The starting design was a 120-residue nanobody (VHH), modelled against an ABM domain-containing protein from Pseudomonadota, with its CDR2 loop lodged between the target's strands and helices.

Target: MDDFYVLAVLYAKPGREAELREKLRAVVEPSRCDAGNLRYELFEQKDDPRRFVFVEHWENPAAQEAHHTQSEHIRRFQEDGSDAVERVELFYRMTLVS

Starting design: QVQLQESGGGLVQPGGSLRLSCAASGFDIGEVMMSWVRQAPGEGREWVSSIFQYLDLKFYAKSVKGRFTIARDNVKNTLYLLMDSLKSDDTAVYYCAKRRGLKRDRFESWGQGTQVTVSS

Computed backbone of the complex, before any changes:
């Protein structure tokens, strides 16, 4: 089983939470259509609207790499949306244990 | 063996541009956070820019934002720093650095550095 999970936590610049939310939301449905995607979900923390969480599931690591390097929706976010991110708080590549 | 080799430094007039390169071997730059750090004479090292493996998120120090661009080429395993509108305060030795983890204060490996001198 080569399947591959991602947990990532992004923290928005102060006052840019709504901007980041909309720009991140824009990548969700197109990413679900990327080859090999099994799960692609965006969450915001209930107690801190600056904190956003991605949970991803891919058929294999190569599918996730292709998503990052070849998808137009990701390239657009990198160019126009990433400025609203203050920092990455967490990034894990994971395999399922049980 | 992890190796990092910076190049592209030189002498340039204020307002000029340079492109720094960092050739990496022994690891895949697409799998880790990479950073540029600089050190002016008599000063400590100052973080300049980082690029993360997730979404290629890019971060810049306030002193360089809008003037410098970090980029990487995963096929060539090379990190770049495109520097525009250079100022005398940008004079420093520039290092690329490989980091484990998400904070700028932990480095695993450094290059030898490349000198950038901005003088009128």
């Amino acid at each position: 089983m080569d399947d591959f999970y991602v947990l990532a936590v992004l923290y928005a610049k102060p006052g840019r939470e709504a901007e980041l939310r909309e720009k991140l939301r824009a990548v969700v449905e197109p990413s679900r259509c990327d080859a090999g995607n099994l799960r692609y979900e965006l969450f915001e923390q209930k107690d801190d609207p600056r904190r956003f969480v991605f949970v991803e599931h891919w058929e294999n690591p190569a599918a996730q790499e292709a998503h990052h390097t070849q998808s137009e929706h990701i390239r657009r976010f990198q160019e126009d949306g990433s400025d609203a991110v203050e920092r990455v708080e967490l990034f894990y590549r994971m395999t399922l244990v049980s | 063996q992890v190796q990092l080799q910076e190049s592209g430094g030189g002498l340039v007039q204020p307002g000029g541009s340079l492109r720094l390169s960092c050739a990496a071997s022994g690891f895949d730059i697409g799998e880790v956070m990479m950073s540029w750090v600089r050190q002016a004479p008599g000063e400590g090292r100052e973080w300049v820019s980082s690029i993360f493996q997730y979404l290629d998120l890019k971060f810049y120090a306030k002193s360089v934002k809008g003037r410098f661009t970090i980029a990487r080429d995963n096929v060539k395993n090379t990190l770049y720093l495109l520097m525009d509108s250079l100022k005398s305060d940008d004079t420093a030795v520039y290092y690329c650095a490989k980091r484990r983890g998400l904070k700028r204060d932990r480095f695993e490996s450094w290059g030898q550095g490349t000198q950038v001198t901005v003088s009128s």

Numbering ran sequentially along each chain, with no antibody scheme. In CDR2, Tyr54 lay against target Val6, Ala8, Leu10, Phe54, His68 and Phe91 and hydrogen-bonded to target Glu56. Binder Phe52 and Gln53 met target Val88 and Phe91, respectively. Toward the helices, binder Leu55 touched target Ile74, Phe77 and Gln78, and binder Leu57 touched Ser82. Binder Phe59 covered target Val85, Arg87 and Val88, while CDR3 Leu102 rested on target Val88, Glu89 and Leu90. Framework Lys65 formed a salt bridge with target Asp83 but also sat near the like charge of target Lys13. All structures and effects on binding were computed with a model, not measured. Each step edited the best design so far, the incumbent, and was compared with it.

Step 1 combined F52I and D56S, giving a predicted gain and a new incumbent. Isoleucine kept the contact with target Val88, and serine, like aspartate, only grazed target Gln78. Shedding a negative charge at the interface may have helped, but the contacts did not explain the gain or separate the edits.

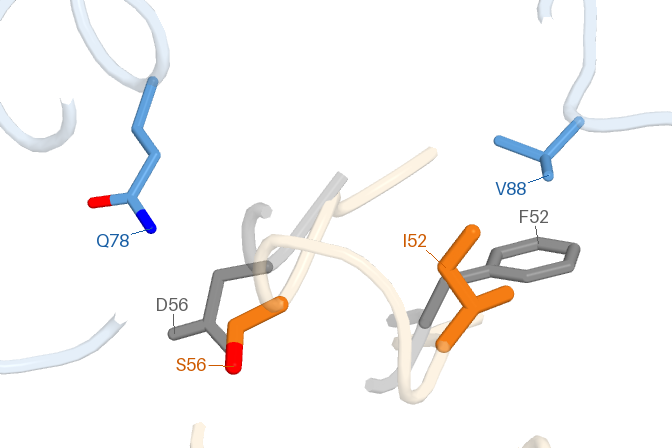
F52I and D56S beside target Gln78 and Val88, with old side chains gray, new ones orange and target residues blue. Dashes in these pictures mark polar contacts in a single prediction; the text counts only contacts that most of the models share.

Step 2 paired Y54G with L55F and was expected to hurt badly. No reliable pose emerged. Glycine removed the ring that lay on the target's strands and the hydroxyl that bonded to its Glu56, while phenylalanine added bulk where leucine had met target His68, Ile74 and Phe77. Either could have been responsible.

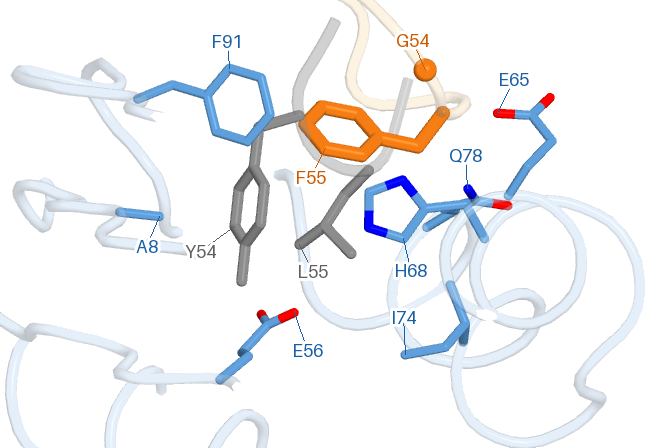
Y54G and L55F laid onto the earlier pose, with target Ala8, Glu56, His68, Ile74 and Phe91.

In step 3, Q53S and Y54G brought a large predicted loss. Binder Gln53 and Tyr54 had both leaned on target Phe91, and the variant could not be placed with confidence. Shortening both side chains probably left too little to fill the space between strands and helices.

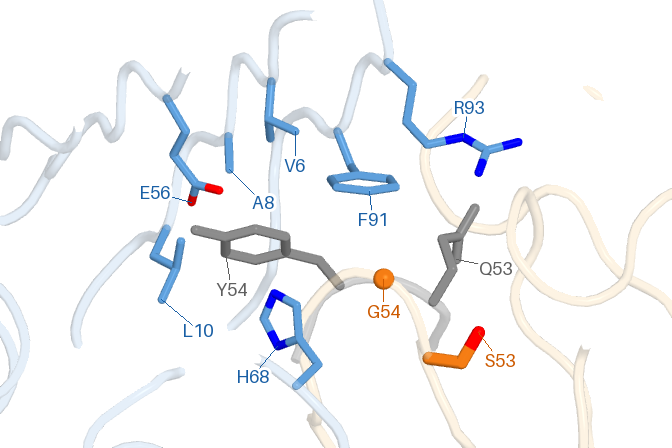
Q53S and Y54G near target Ala8, Leu10, Glu56, His68 and Phe91.

Q53Y, in step 4, left predicted binding about the same, and the incumbent stayed. The tyrosine kept the contact with target Phe91, reached His68 and hydrogen-bonded to Gln64 and Arg93. Elsewhere some contacts formed, but binder Tyr54 lost target Leu10 and binder Leu55 lost its packing against target His68 and Ile74. These changes may have cancelled out.

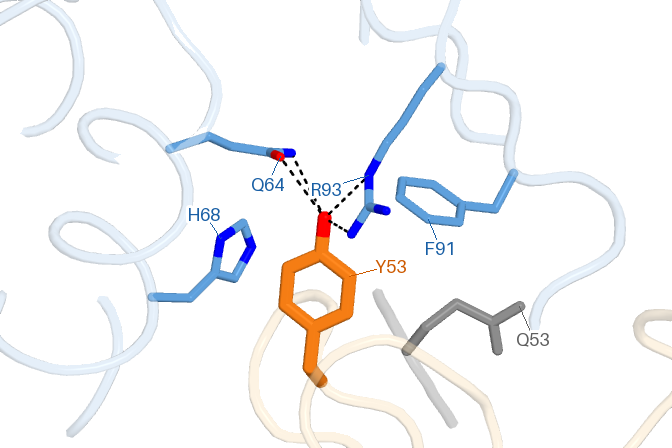
Q53Y among target Gln64, His68, Phe91 and Arg93.

Step 5 joined Y54G to R104L, and the predicted loss was large. The pose was uncertain. Binder Arg104 had only brushed target Glu86, so removing the well-enclosed tyrosine seemed the likelier cause, although the pairing did not isolate it.

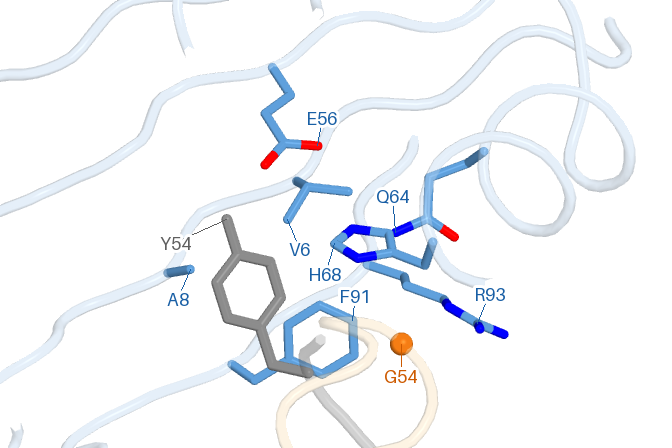
Y54G with target Val6, Ala8, Glu56, His68 and Phe91.

The single edit of step 6, Y54N, was expected to hurt. The model found no dependable placement. Asparagine can form hydrogen bonds, but it was probably too short and polar to replace a ring that touched target Ala8, Leu10 and Phe91 while carrying a hydroxyl out to Glu56.

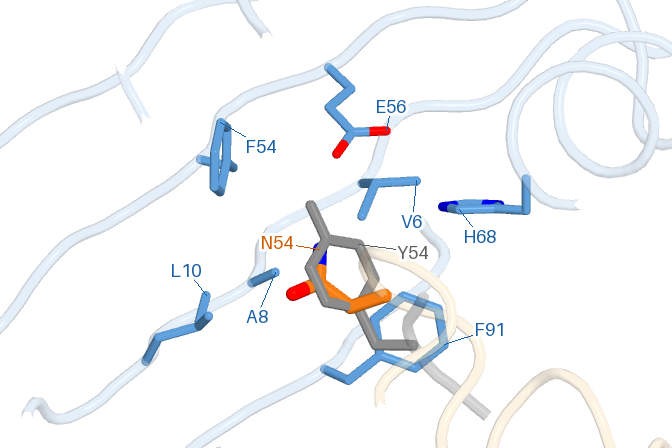
Y54N with target Ala8, Leu10, Phe54, Glu56, His68 and Phe91.

Step 7 made I52F and L55I, for a large predicted loss. Binder Ile52 had touched target Val88, and binder Leu55 had fitted against target His68, Ile74 and Phe77. Both edits preserved hydrophobic character, which suggested that shape mattered, but there was no trustworthy pose to show how.

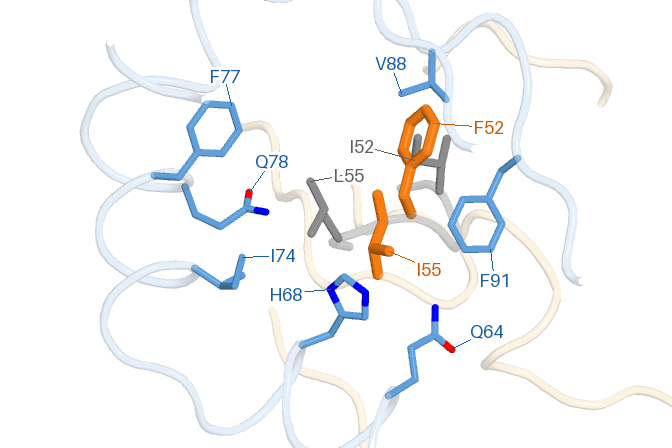
I52F and L55I near target His68, Ile74, Phe77, Val88 and Phe91.

L55D and L102W, in step 8, were expected to hurt severely. The binding geometry was unresolved. Aspartate put a charge where leucine had faced a largely nonpolar helical surface, and tryptophan may have been too large for the place binder Leu102 held on target Val88 and Leu90. Their shares of the loss were unknown.

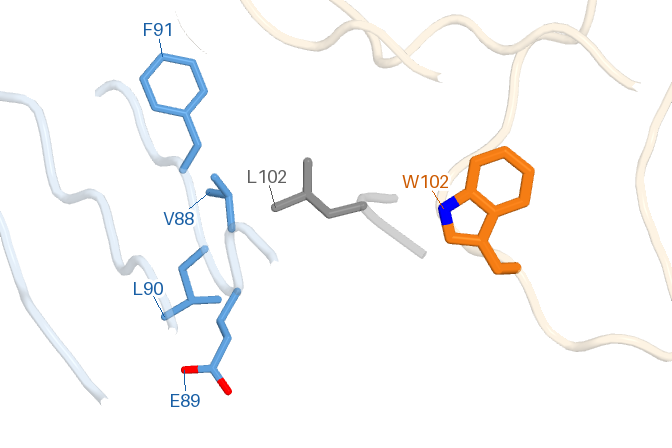
L102W laid onto the earlier pose, beside target Val88, Glu89, Leu90 and Phe91.

Step 9 introduced I52R and Q53M and produced a predicted loss. The original residues had rested on target Val88 and Phe91, but the replacements could not be located reliably. A charged arginine plausibly suited that nonpolar patch poorly, though methionine could also have contributed.

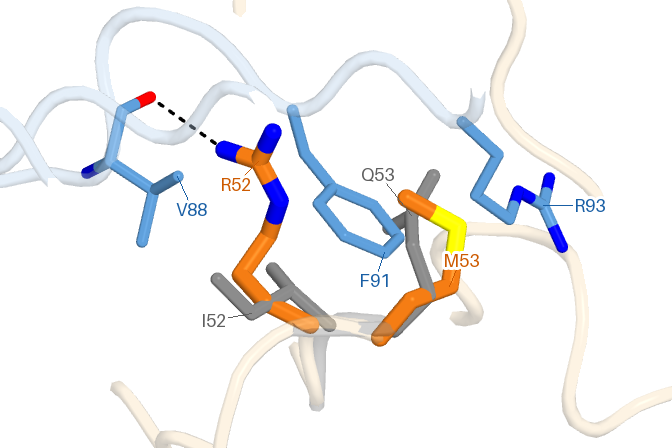
I52R and Q53M beside target Val88, Phe91 and Arg93.

In step 10, G30E with F59Y was expected to hurt. Binder Gly30, in CDR1, had made no lasting contact, whereas binder Phe59 had lain on target Val85 and Arg87. Without a settled pose, an effect of the added hydroxyl could not be told from a change in the charge or flexibility of CDR1.

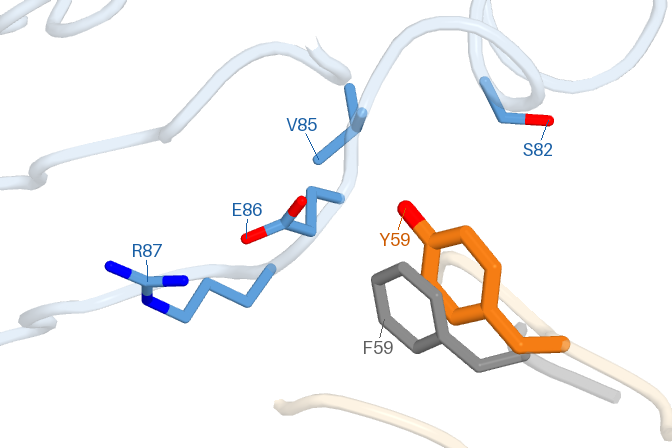
F59Y near target Ser82, Val85, Glu86 and Arg87.

Step 11, L55T, made no appreciable predicted difference and was not carried forward. The pose shifted, with threonine touching target His68 and Phe91 and giving up Ile74 and Phe77. Binder Tyr54 left target Ala8, Leu10 and Phe54, gaining contact with Arg93 and a backbone hydrogen bond to Gln64. The smaller side chain apparently allowed a different arrangement of similar merit.

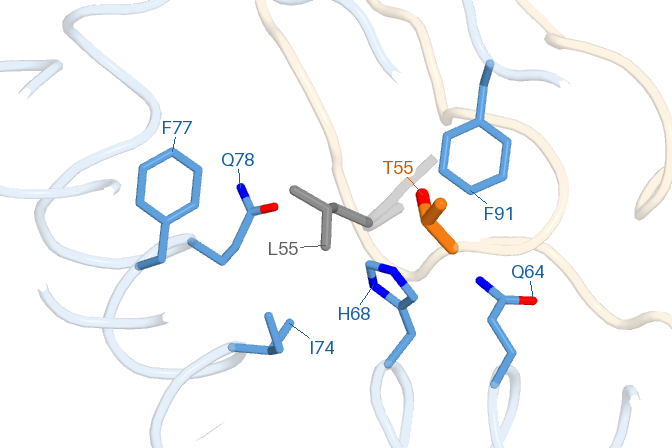
L55T with target Gln64, His68, Ile74, Phe77 and Phe91.

Step 12 made I52F alone, a predicted gain that became the incumbent. The restored ring touched target Phe91 as well as Val88, and this broader nonpolar cover probably helped. Binder Ser56 gained a hydrogen bond to the backbone of target His68, although binder Gln53 and Leu55 gave up some contacts. The result pointed to L55I as the liability in step 7. It also implied that D56S, now the only difference from the start, had supplied the benefit in step 1.

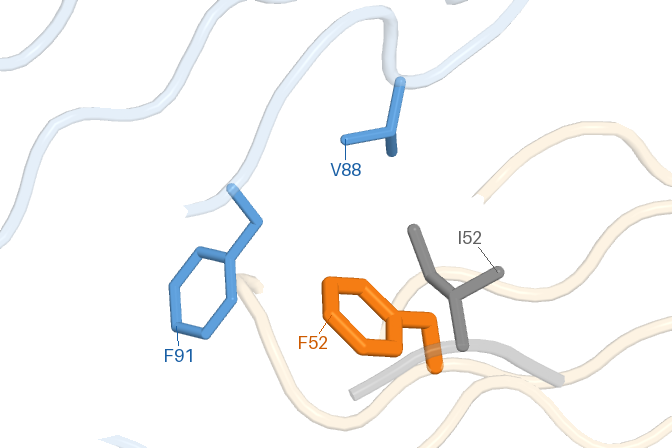
I52F beside target Val88 and Phe91.

With L55Q and S56L, step 13 gave a large predicted loss. In a shifted pose, the glutamine hydrogen-bonded to target Gln64 and Glu65, and the new leucine lay on target Ile74 and Phe77. However, the serine's bond to target His68 was gone, binder Phe52 left target Phe91, and binder Leu102 left target Val88 and Leu90. New helix contacts seemingly could not repay what was lost on the strands.

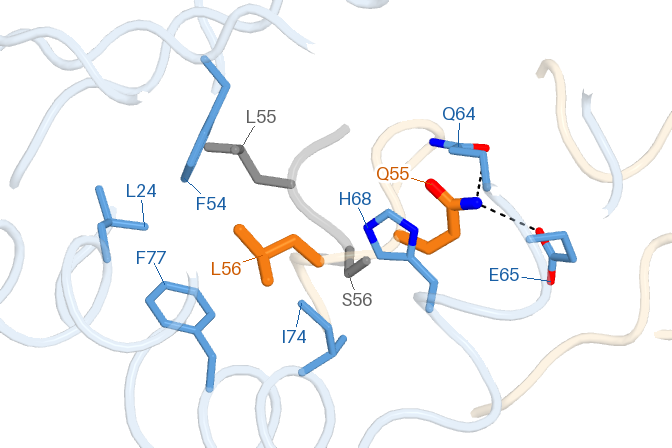
L55Q and S56L, with the old binder laid onto the new pose, near target Gln64, Glu65, His68, Ile74 and Phe77.

Step 14 combined Y54L and L55I, which were expected to hurt greatly. No convincing pose was obtained. Leucine could not reproduce the tyrosine's hydrogen bond to target Glu56, and isoleucine, already suspect at binder position 55, may have fitted poorly against target His68 and Phe77.

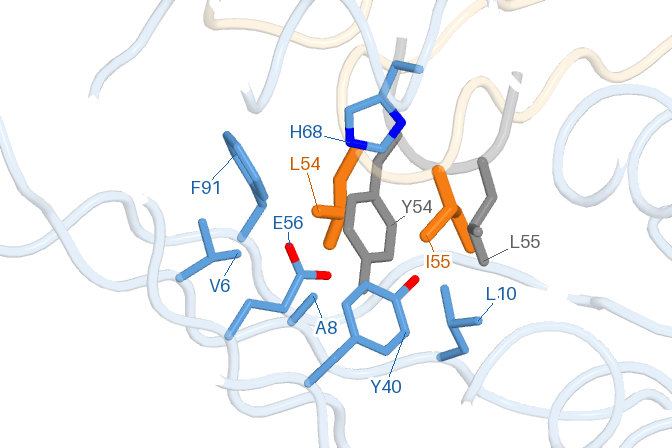
Y54L and L55I with target Ala8, Leu10, Tyr40, Glu56, His68 and Phe91.

L57V and K58R followed in step 15, with a large predicted loss. Valine kept target Val85 but no longer reached Ser82, and arginine only skimmed the target, much as lysine had. Binder Ser56 switched its hydrogen bond from target His68 to Gln78, binder Leu102 lost target Phe91, and binder Asn74 gained a bond to target Glu65. These modest rearrangements did not readily account for the size of the loss.

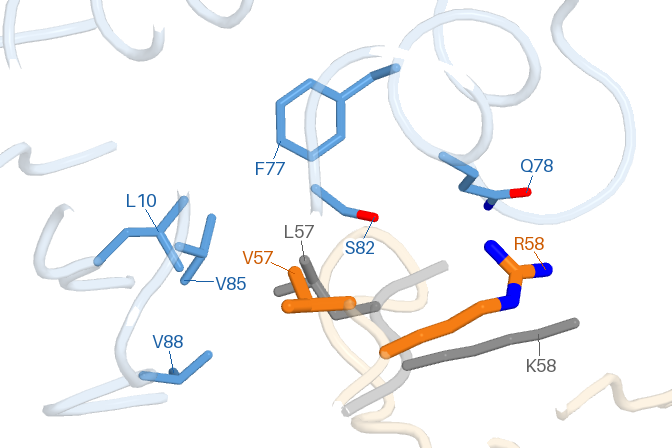
L57V and K58R near target Phe77, Gln78, Ser82 and Val85.

Step 16 made R99N and K103E, a large predicted gain, and both edits entered the incumbent. Neither CDR3 position touched the target steadily before or after, so direct contacts offered no explanation. Removing two positive charges and adding a negative one might have eased repulsion within this very basic loop, but that was conjecture, and neither edit was tested alone.

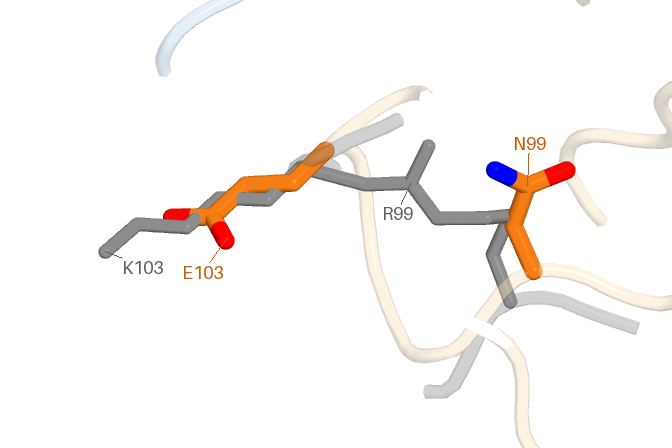
R99N and K103E, with no target residue close enough to be drawn.

In step 17, Q53S and Y54L were expected to hurt. Binder Ser53 made a backbone hydrogen bond to target His68, and the leucine touched target Ala8, Leu10, Val88 and Phe91. It lacked the tyrosine's contacts with target Phe54 and His68 and its bond to Glu56, suggesting that nonpolar filling met only part of this pocket's needs.

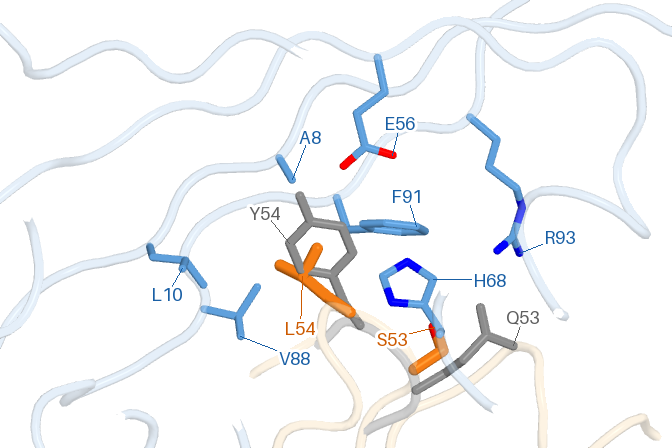
Q53S and Y54L among target Ala8, Leu10, Glu56, His68, Val88 and Phe91.

F59H, in step 18, carried a predicted loss. Histidine hydrogen-bonded to the backbone of target Val85 and touched Glu86, whereas phenylalanine had covered Val85, Arg87 and Val88. Binder Leu55 and Leu57 gained helix contacts, but binder Phe52 lost target Phe91 and binder Ser56 lost its bond to target His68. The more polar ring appeared a poorer match for this valine-rich surface.

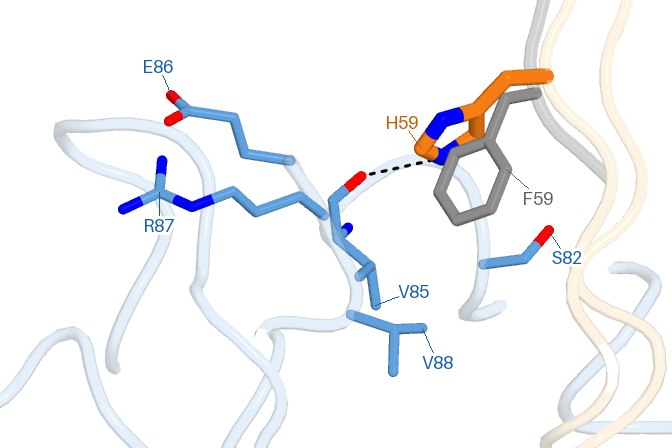
F59H beside target Val85, Glu86, Arg87 and Val88.

Step 19 coupled Y54G with L102E and was expected to hurt substantially. Glycine left the pocket with only faint contact to target His68 and Phe91. Glutamate scarcely met target Val88 and Phe91, where leucine had covered both along with Leu90. Packing thus thinned at two sites, either of which could have driven the loss.

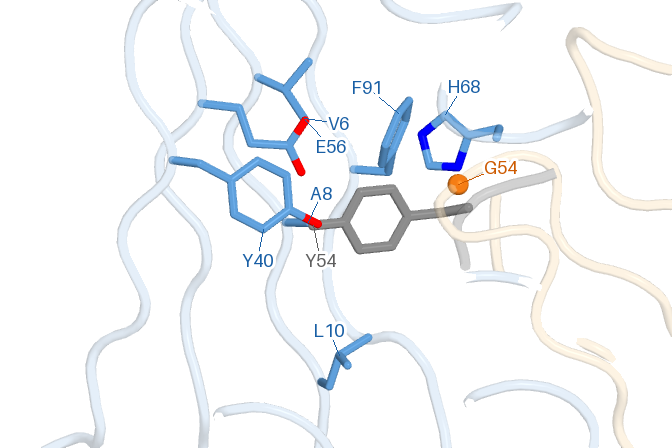
Y54G with target Val6, Ala8, Leu10, Glu56, His68 and Phe91.

The best design overall was the incumbent from step 16, which carried D56S, R99N and K103E and showed a large predicted gain over the start.

Final design: QVQLQESGGGLVQPGGSLRLSCAASGFDIGEVMMSWVRQAPGEGREWVSSIFQYLSLKFYAKSVKGRFTIARDNVKNTLYLLMDSLKSDDTAVYYCAKNRGLERDRFESWGQGTQVTVSS

Its interface was modelled with confidence, centred on CDR2 and flanked by salt bridges from binder Glu31 to target Arg93 and from binder Lys65 to target Asp83.

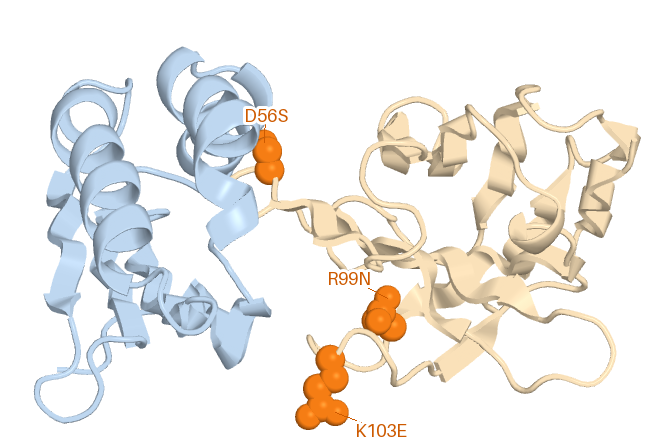
The whole final complex, with the target pale blue, the binder pale orange and side chains that differ from the start as orange spheres.

Above all, the predictions favored tyrosine at binder position 54, with its ring among target Ala8, Leu10, Phe54, His68 and Phe91 and a hydrogen bond to Glu56. Every variant that replaced it fared worse. Around it, they favored nonpolar cover of the target from Val85 to Phe91, supplied by binder Phe52 rather than isoleucine, Phe59 rather than histidine, and Leu57 and Leu102, although those leucines were changed only in pairs of edits. Facing the helices, the preferred binder residues were Leu55, with threonine tolerated, and a small, neutral Ser56. Binder position 53 accepted glutamine or tyrosine, and a less positive CDR3 bearing Asn99 and Glu103 was favored for reasons the contacts did not reveal. The predictions argued against shrinking the central tyrosine, trading nonpolar packing for new hydrogen bonds and, on the evidence of paired edits, placing isoleucine at binder position 55 or charges at 52, 55 or 102.